# Designing a nanobody against a DUF3297 family protein

The starting design is a 126-residue nanobody (VHH), and it has no well-defined modelled position on its target, a DUF3297 family protein from a Betaproteobacteria bacterium. All structures and binding outcomes here are computed, and none has been measured.

Target sequence: MTEPTEKPALPDHLSADPRSPHHHPAIFEHDIGIRLNDKERNDVEEYCISEGWVKVPVGNSRDRKGNPLTIKLKGKVEAYYR

Starting nanobody: QVQLVESGGGLVQAGGSLRLSCAVSGRTAFLLNYGWFRQAPGKEREFVATISSLRGIPLYADSVKGRFTISRDTAKNMVFLQMNSLKIEDTALYYCAVGYPVDDEYLYREEAYKYWGQGTQVTVSS

Folding the sequences together gives this model.
Amino acid sequence: MTEPTEKPALPDHLSADPRSPHHHPAIFEHDIGIRLNDKERNDVEEYCISEGWVKVPVGNSRDRKGNPLTIKLKGKVEAYYR
Amino acid sequence: QVQLVESGGGLVQAGGSLRLSCAVSGRTAFLLNYGWFRQAPGKEREFVATISSLRGIPLYADSVKGRFTISRDTAKNMVFLQMNSLKIEDTALYYCAVGYPVDDEYLYREEAYKYWGQGTQVTVSS
Repeated sequence: MTEPTEKPALPDHLSADPRSPHHHPAIFEHDIGIRLNDKERNDVEEYCISEGWVKVPVGNSRDRKGNPLTIKLKGKVEAYYR
Repeated sequence: QVQLVESGGGLVQAGGSLRLSCAVSGRTAFLLNYGWFRQAPGKEREFVATISSLRGIPLYADSVKGRFTISRDTAKNMVFLQMNSLKIEDTALYYCAVGYPVDDEYLYREEAYKYWGQGTQVTVSS
């Protein structure tokens, strides 16, 4: 009896930034859900489950170099395929 | 999965304006890149505008720069294309597209976008 697996295991640390060493293009072919403290998020740039944070943008704010400003929100992080 | 529904197309006289909307349904946790593409009869689909999640800066095809404005409403999961000073050559089927972040050099390429709407027709008459 065979149960095929089409989706890679979600990693502890994942970034949507293609320049990040934590970026995994194959995972982004799938629909991913992220909860922080049991609340769904739809603004995540990066997460780390073991360290307990998600990285999200701060509105349209930018630093002196023009990069978007982000902050880490601490808490219980859950990642799952929808 | 993720579905996109465009609206706001129609018939408009040259020099007029239209505002296209794209409702993105289905949930994605990560910030997305949004794009507008268009295809005139007998022509290849071409890039119109994009707004990246990583930089947040809109990019436009040269043919529409200064006339079209892309914007997004993250809370409502919508993206818009305000089209001003419309020309006959803007007549096309306009597609909304959504993709995950890629390097900037890929943002105007169709390959950067995974989910596509069915399109909304814009017809510009003289």

Residues are numbered sequentially along each chain, with no antibody numbering scheme. Each candidate makes changes to the binder and is compared with the parent sequence, meaning the best design so far.

## Candidate 1

What happens to affinity for the target when F30K is introduced into the binder?

Prediction: Affinity falls.

The change replaces an aromatic ring in CDR1 with a flexible, positively charged side chain. Neither version settles into a reliable position, so there are no contacts to explain the drop. The starting design remains the parent sequence.

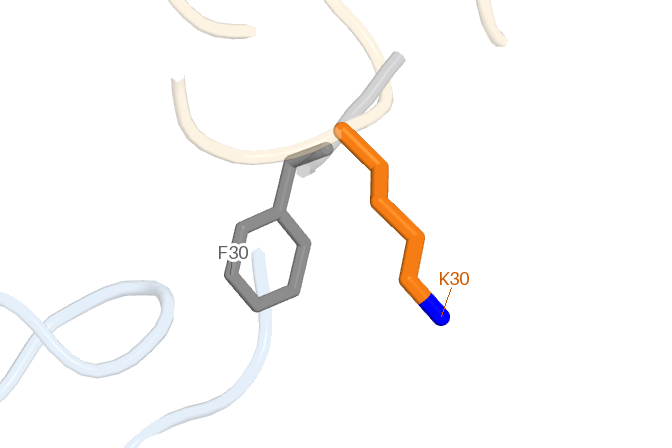
F30K, with the old binder laid onto the new pose and no target residue near enough to draw; close-ups show old side chains in gray, new ones in orange and target residues in blue. Each close-up shows one of several predicted models, with close polar atoms joined by dashes; some don't hold up in repeat predictions, and the text doesn't count them.

## Candidate 2

Is T28S+A29S+G99A+Y100R something I'd regret ordering, binding-wise?

Prediction: No, it improves binding.

A defined interface appears. In CDR1, S28 hydrogen-bonds to the backbone of target I32. Binder S29 lies against target G33 and I34, pairs its backbone with those of I32, D43 and V44, and hydrogen-bonds to the I34 and R41 backbones and to E40 and R82. In CDR3, R100 forms a salt bridge with target E29, while A99 makes no lasting contact.

A small hydroxyl side chain plausibly suits the exposed target backbone, and arginine suits the nearby acid, but no single change can take the credit. All four carry forward.

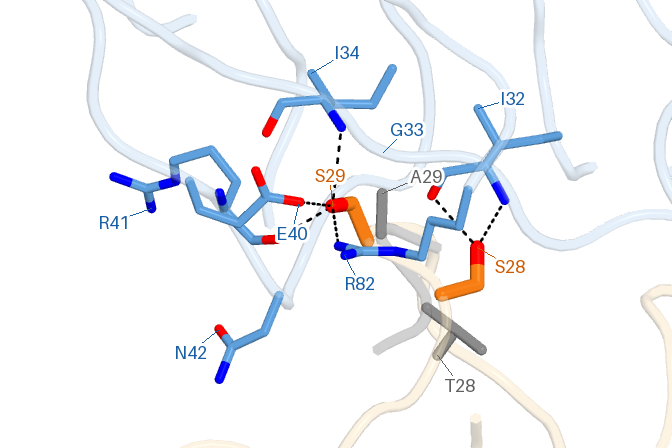
A29S and T28S with target I32, G33, I34, E40, R41, N42 and R82.

## Candidate 3

Does F30G+R55E+R100Y render the binder less effective at binding the target?

Prediction: Yes, far less effective.

In the parent sequence, binder F30 nestles among target L14, A16, F28, I32, I34, V44, E45 and Y47, a largely hydrophobic pocket. Glycine would leave it empty, and tyrosine at 100 cannot form the salt bridge with target E29. R55E in CDR2 might ease repulsion from target R19, yet the combination has no dependable pose.

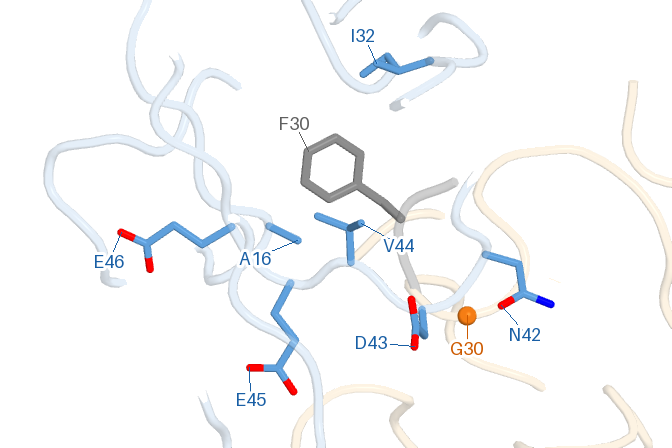
F30G, with the variant laid onto the earlier design's pose, beside target A16, I32, N42, D43, V44, E45 and E46.

## Candidate 4

What happens to affinity when F30L+V102L+D103N is introduced?

Prediction: Affinity falls sharply.

The binder loses its defined position. In CDR3, V102 only grazes target P18, and D103 grazes P18 and R19. The more deeply engaged F30 is the likelier cause, since leucine is hydrophobic but lacks its broad, flat ring. These changes are not separated, however.

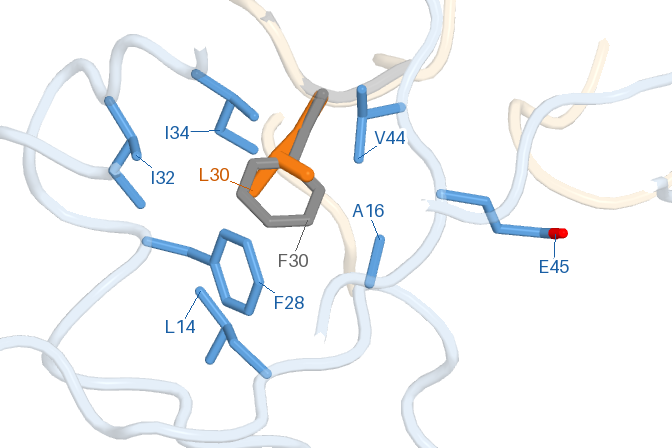
F30L with target L14, A16, F28, I32, I34, V44 and E45.

## Candidate 5

Would I regret ordering F30Y, as far as binding goes?

Prediction: Probably; binding gets much worse.

Adding just a hydroxyl to the ring costs the binder its pose. The pocket around target L14, I32 and I34 may have neither room nor a hydrogen-bond partner for it. Position 30 seems to need phenylalanine's particular shape as well as its nonpolar character.

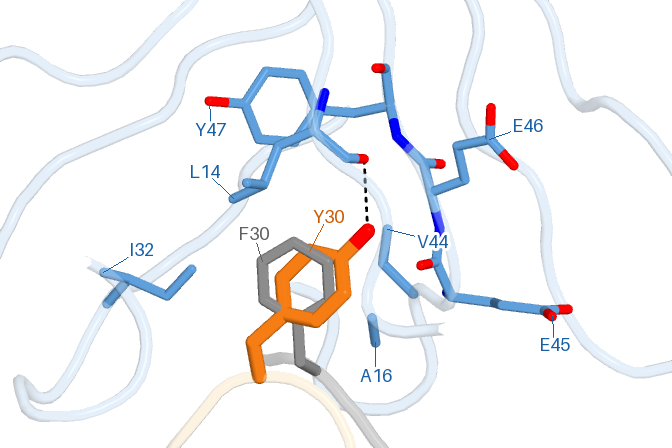
F30Y with target L14, A16, I32, V44, E45, E46 and Y47.

## Candidate 6

Does F30I+L54I+R55A make the binder less effective?

Prediction: Yes, less effective.

No reliable pose remains. Branched isoleucine may fit the F30 pocket poorly. The CDR2 changes also alter L54, which rests against target D17, and R55, whose backbone hydrogen-bonds to target R62, so the blame cannot be assigned.

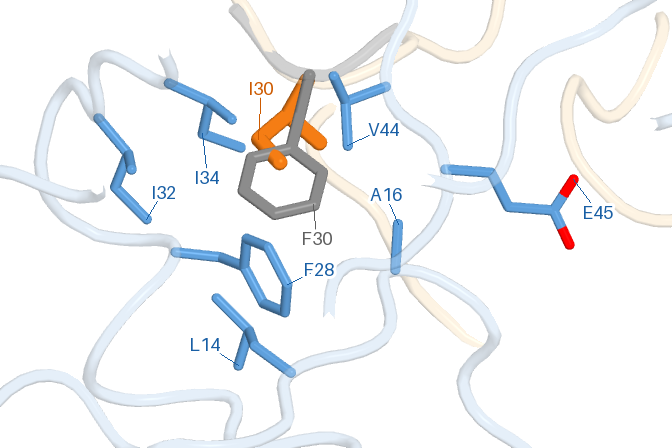
F30I with target L14, A16, F28, I32, I34, V44 and E45.

## Candidate 7

What happens to affinity when I57T is introduced?

Prediction: Affinity holds about steady.

Binder I57 in CDR2 has no consistent target contact, and threonine merely brushes target R62. Elsewhere, binder D103 settles against target R19, while binder R100 loses its packing with target E29. These shifts bring no clear gain, and I57 stays.

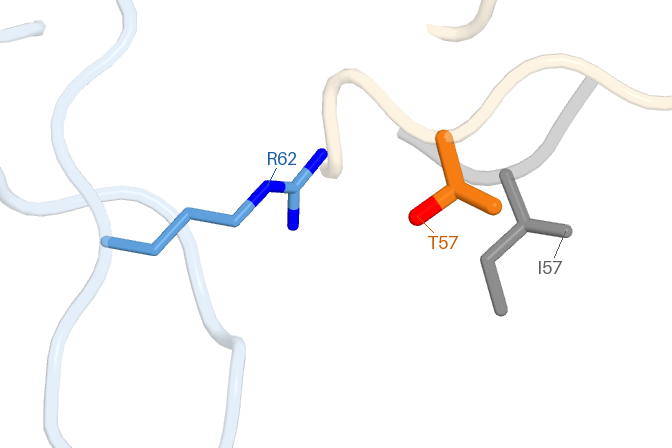
I57T with target R62.

## Candidate 8

Is L54V an order I'd regret, binding-wise?

Prediction: Not really; binding is essentially unchanged.

Valine rests against target D17 just as leucine does, so a shorter hydrophobic side chain appears sufficient here. The parent sequence keeps L54.

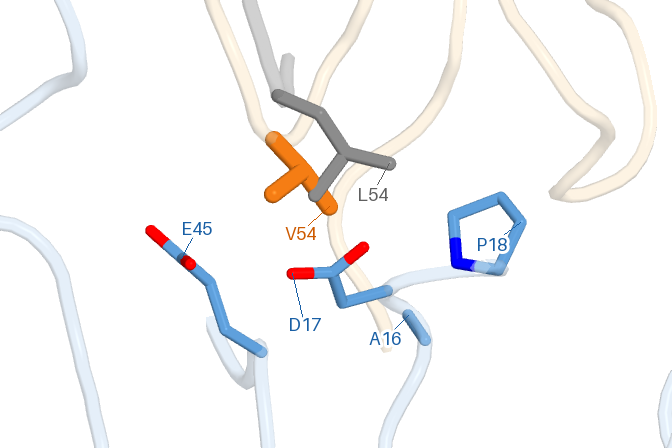
L54V with target A16, D17, P18 and E45.

## Candidate 9

Does S28A+L54G render the binder less effective?

Prediction: Yes, far less effective.

Alanine lacks the hydroxyl with which binder S28 reaches the backbone of target I32. Glycine removes the side chain lying against target D17 and may loosen CDR2. Either could explain why the pose becomes uncertain.

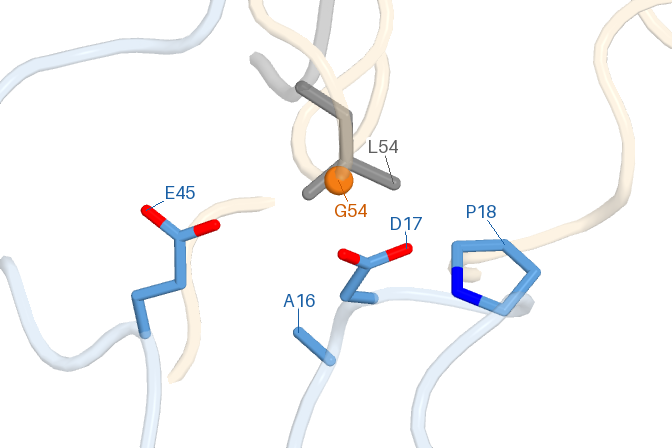
L54G with target A16, D17, P18 and E45.

## Candidate 10

What happens to affinity when F30L+D103A is introduced?

Prediction: Affinity drops steeply.

As in candidate 4, the binder has no settled position. A poorer fit of leucine in the pocket is a reasonable inference. Both candidates also remove the charge of binder D103 near target R19, though, so F30L is not isolated.

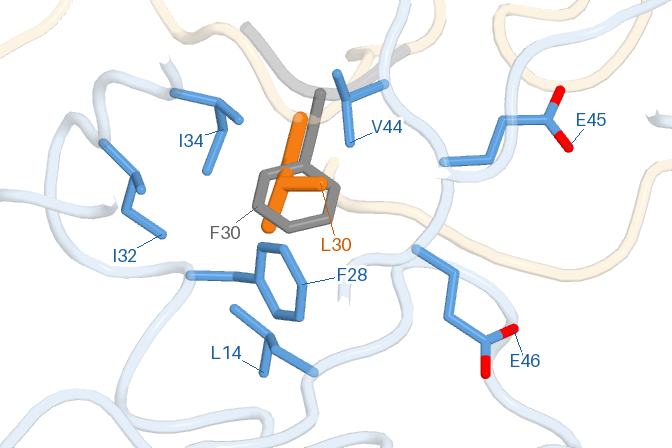
F30L with target L14, F28, I32, I34, V44, E45 and E46.

## Candidate 11

Would I regret ordering S28T+S29N+V102S for binding?

Prediction: Not really; binding stays about the same.

Binder T28 hydrogen-bonds to the backbone of target N42 instead of I32. Binder N29 bonds to the backbones of target I32, R41, N42, D43 and V44, while S102, like the valine before it, just skims target P18.

CDR1 shifts as well. Binder F30 takes over L31's backbone pairing with target V44, L31 leaves target D43 and P57, and binder L32 meets target A16 and E45. Small polar side chains seem able to satisfy this surface in more than one way. The parent sequence stays.

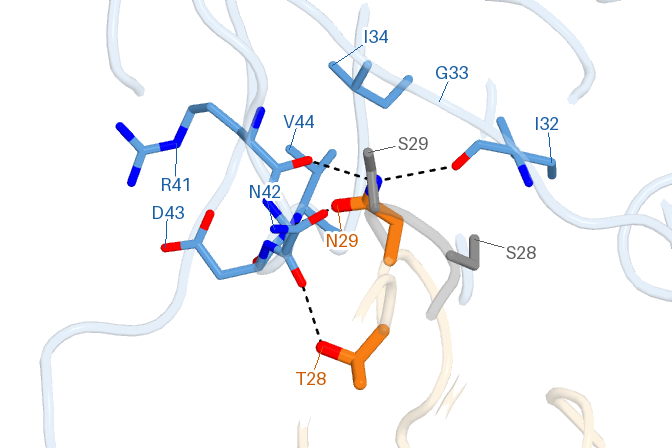
S29N and S28T with target I32, G33, I34, R41, N42, D43 and V44.

## Candidate 12

Does S29R+L31V+L54I+G56L leave the binder less effective?

Prediction: Yes, much less effective.

The defined pose disappears. Arginine may be too long for the close backbone contacts of binder S29, and valine may not reach target D43, E45 and P57 as binder L31 does. The CDR2 changes, beside target D17 and R62, could also contribute.

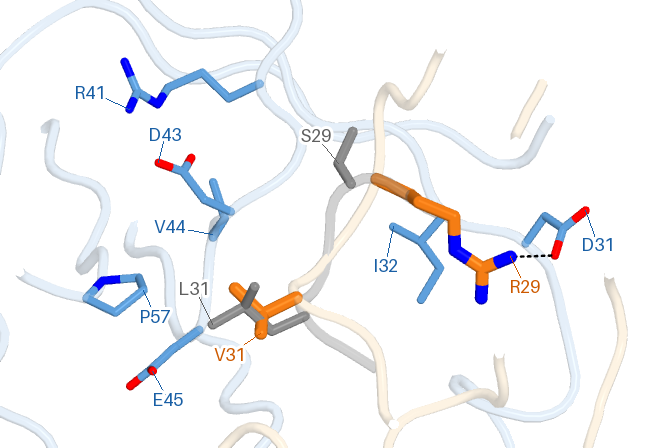
S29R and L31V with target D31, I32, R41, D43, V44, E45 and P57.

## Candidate 13

What happens to affinity when R55K+G56A+R100F+D103V is introduced?

Prediction: Affinity falls.

Phenylalanine cannot replace the salt bridge from binder R100 to target E29, which may help explain why no clear pose is found. R55K keeps its charge, and G56 and D103 touch the target only lightly in the parent sequence, but their effects cannot be separated.

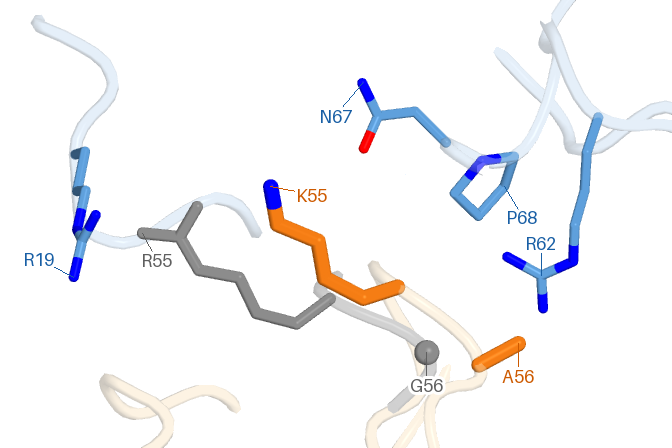
R55K and G56A with target R19, R62, N67 and P68.

## Candidate 14

Is G56R something I'd regret ordering, binding-wise?

Prediction: No, it improves binding.

Binder G56 in CDR2 only brushes target R62. Arginine forms a salt bridge with target E45, lies along P57 and P68, and hydrogen-bonds to the backbones of G59 and L69, while its own backbone bonds to R62. Its long stem and hydrogen-bonding tip appear to use surface that glycine leaves vacant. G56R carries forward.

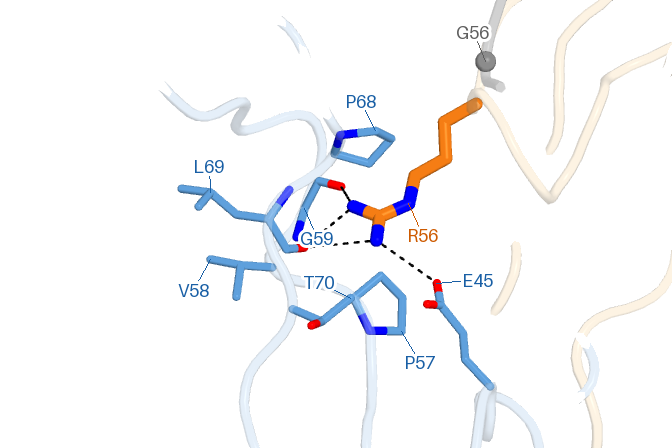
G56R with target E45, P57, V58, G59, P68, L69 and T70.

## Candidate 15

Does L54V+Y106L+A112V render the binder less effective?

Prediction: No, more effective.

Binder V54 reaches target A16 and E45 as well as D17, whereas CDR3 positions 106 and 112 have no lasting contact before or after. Binder R100 gains contacts with target H30 and the E29 backbone. Against that, binder R56 loses the E45 salt bridge and its contact with target P57, binder T74 loses a hydrogen bond to target N42, and binder R55 comes near the like-charged target R19.

L54V alone made no clear difference in candidate 8, so the gain may depend on R56 or on indirect effects of the CDR3 changes. All three carry forward.

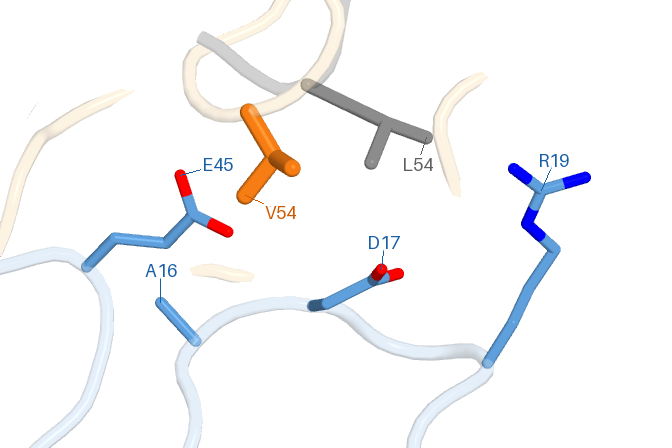
L54V with target A16, D17, R19 and E45.

## Candidate 16

What happens to affinity when I57T is introduced into this parent sequence?

Prediction: Affinity falls.

Neither side chain holds a contact with the target, and binder R100 even gains a hydrogen bond to the backbone of target F28, so the contacts do not explain the loss. A change that was neutral in candidate 7 is costly in this background, and I57 stays.

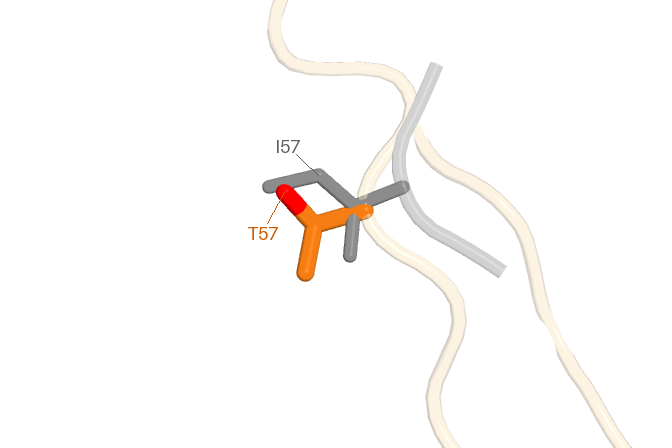
I57T, with no target residue near enough to draw.

## Candidate 17

Would I regret ordering S29I, binding-wise?

Prediction: Probably; binding gets much worse.

Isoleucine leans against target I32, G33 and I34, but all of serine's hydrogen bonds are gone, including the backbone pairing with target I32, D43 and V44. A branched, nonpolar side chain probably keeps CDR1 from seating closely. This fits the tolerance of small, polar asparagine in candidate 11.

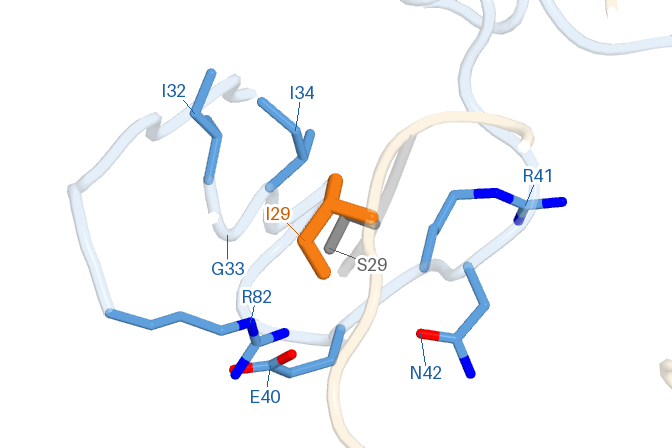
S29I with target I32, G33, I34, E40, R41, N42 and R82.

## Candidate 18

Does R56H make the binder less effective?

Prediction: Yes, less effective.

Histidine keeps the contacts with target P68 and R62 and adds one with P57, but loses the hydrogen bond to the G59 backbone. Binder V54 also parts from target E45, while binder T74 meets target D43. The E45 salt bridge is already absent in the parent sequence, so arginine's advantage more likely lies in its reach and hydrogen bonding. R56 stays.

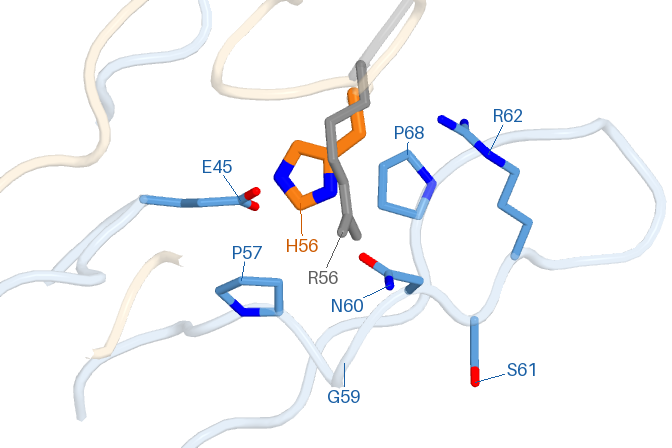
R56H with target E45, P57, G59, N60, S61, R62 and P68.

## Candidate 19

What happens to affinity when S53G+Y113M is introduced?

Prediction: Affinity rises.

Neither position 53 in CDR2 nor position 113 in CDR3 keeps a contact with the target, before or after. An effect on loop shape is possible, but the contacts offer no explanation. Both changes carry forward.

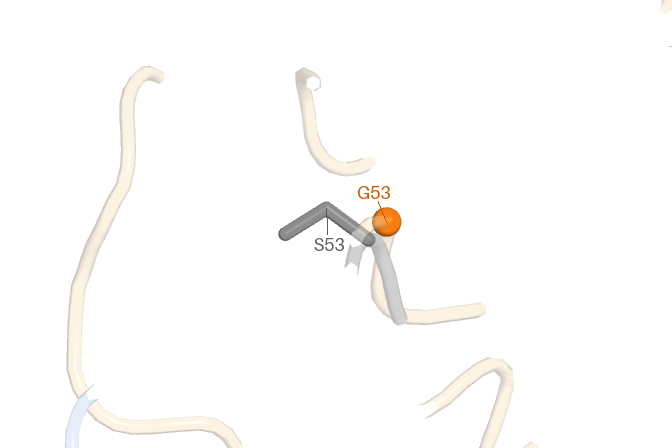
S53G, with no target residue near enough to draw.

## The resulting design

Candidate 19 is the best overall, with a confidently modelled interface and far better predicted binding than the start. It carries T28S+A29S+S53G+L54V+G56R+G99A+Y100R+Y106L+A112V+Y113M.

Final nanobody: QVQLVESGGGLVQAGGSLRLSCAVSGRSSFLLNYGWFRQAPGKEREFVATISGVRRIPLYADSVKGRFTISRDTAKNMVFLQMNSLKIEDTALYYCAVARPVDDELLYREEVMKYWGQGTQVTVSS

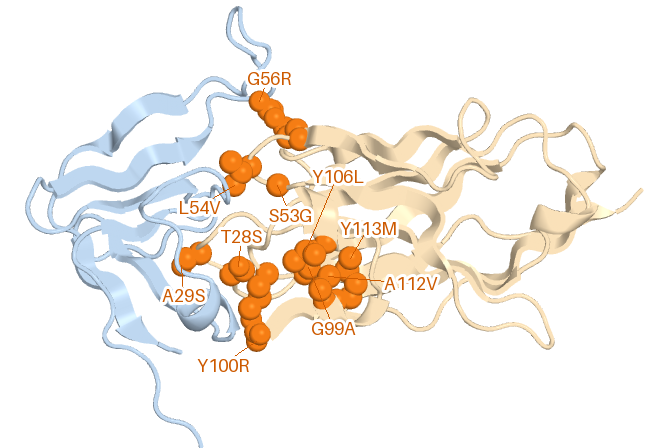
The whole final complex, with the target in pale blue, the binder in pale orange and side chains that differ from the start as orange spheres.

## What this target wants from a binder

The predictions favor an interface anchored by CDR1. Binder F30 fills the pocket lined by target L14, A16, F28, I32, I34, V44 and Y47. Position 29 favors a small polar side chain, such as serine, that can hydrogen-bond to the target backbone. Binder L31 pairs its backbone with target V44 and covers D43, E45 and P57.

In CDR2, the predictions favor a modest hydrophobic side chain at 54, against target A16, D17 and E45, and arginine at 56, reaching target G59, N60 and P68. In CDR3, they favor R100 beside the acidic stretch from target E29 to D31, where its final salt bridge is with D31, although R100 is never tested alone. Binder P101 against target A16 and F28, and binder Y115 hydrogen-bonded to target D31, add further contact.

Above all, the predictions argue against replacing F30, even with tyrosine, or putting a bulky nonpolar side chain at 29. They also disfavor histidine at 56 and, once R56 and its accompanying changes are in place, threonine at 57. Positions away from the target can still shift predicted binding, so a change is best judged in the sequence that will carry it.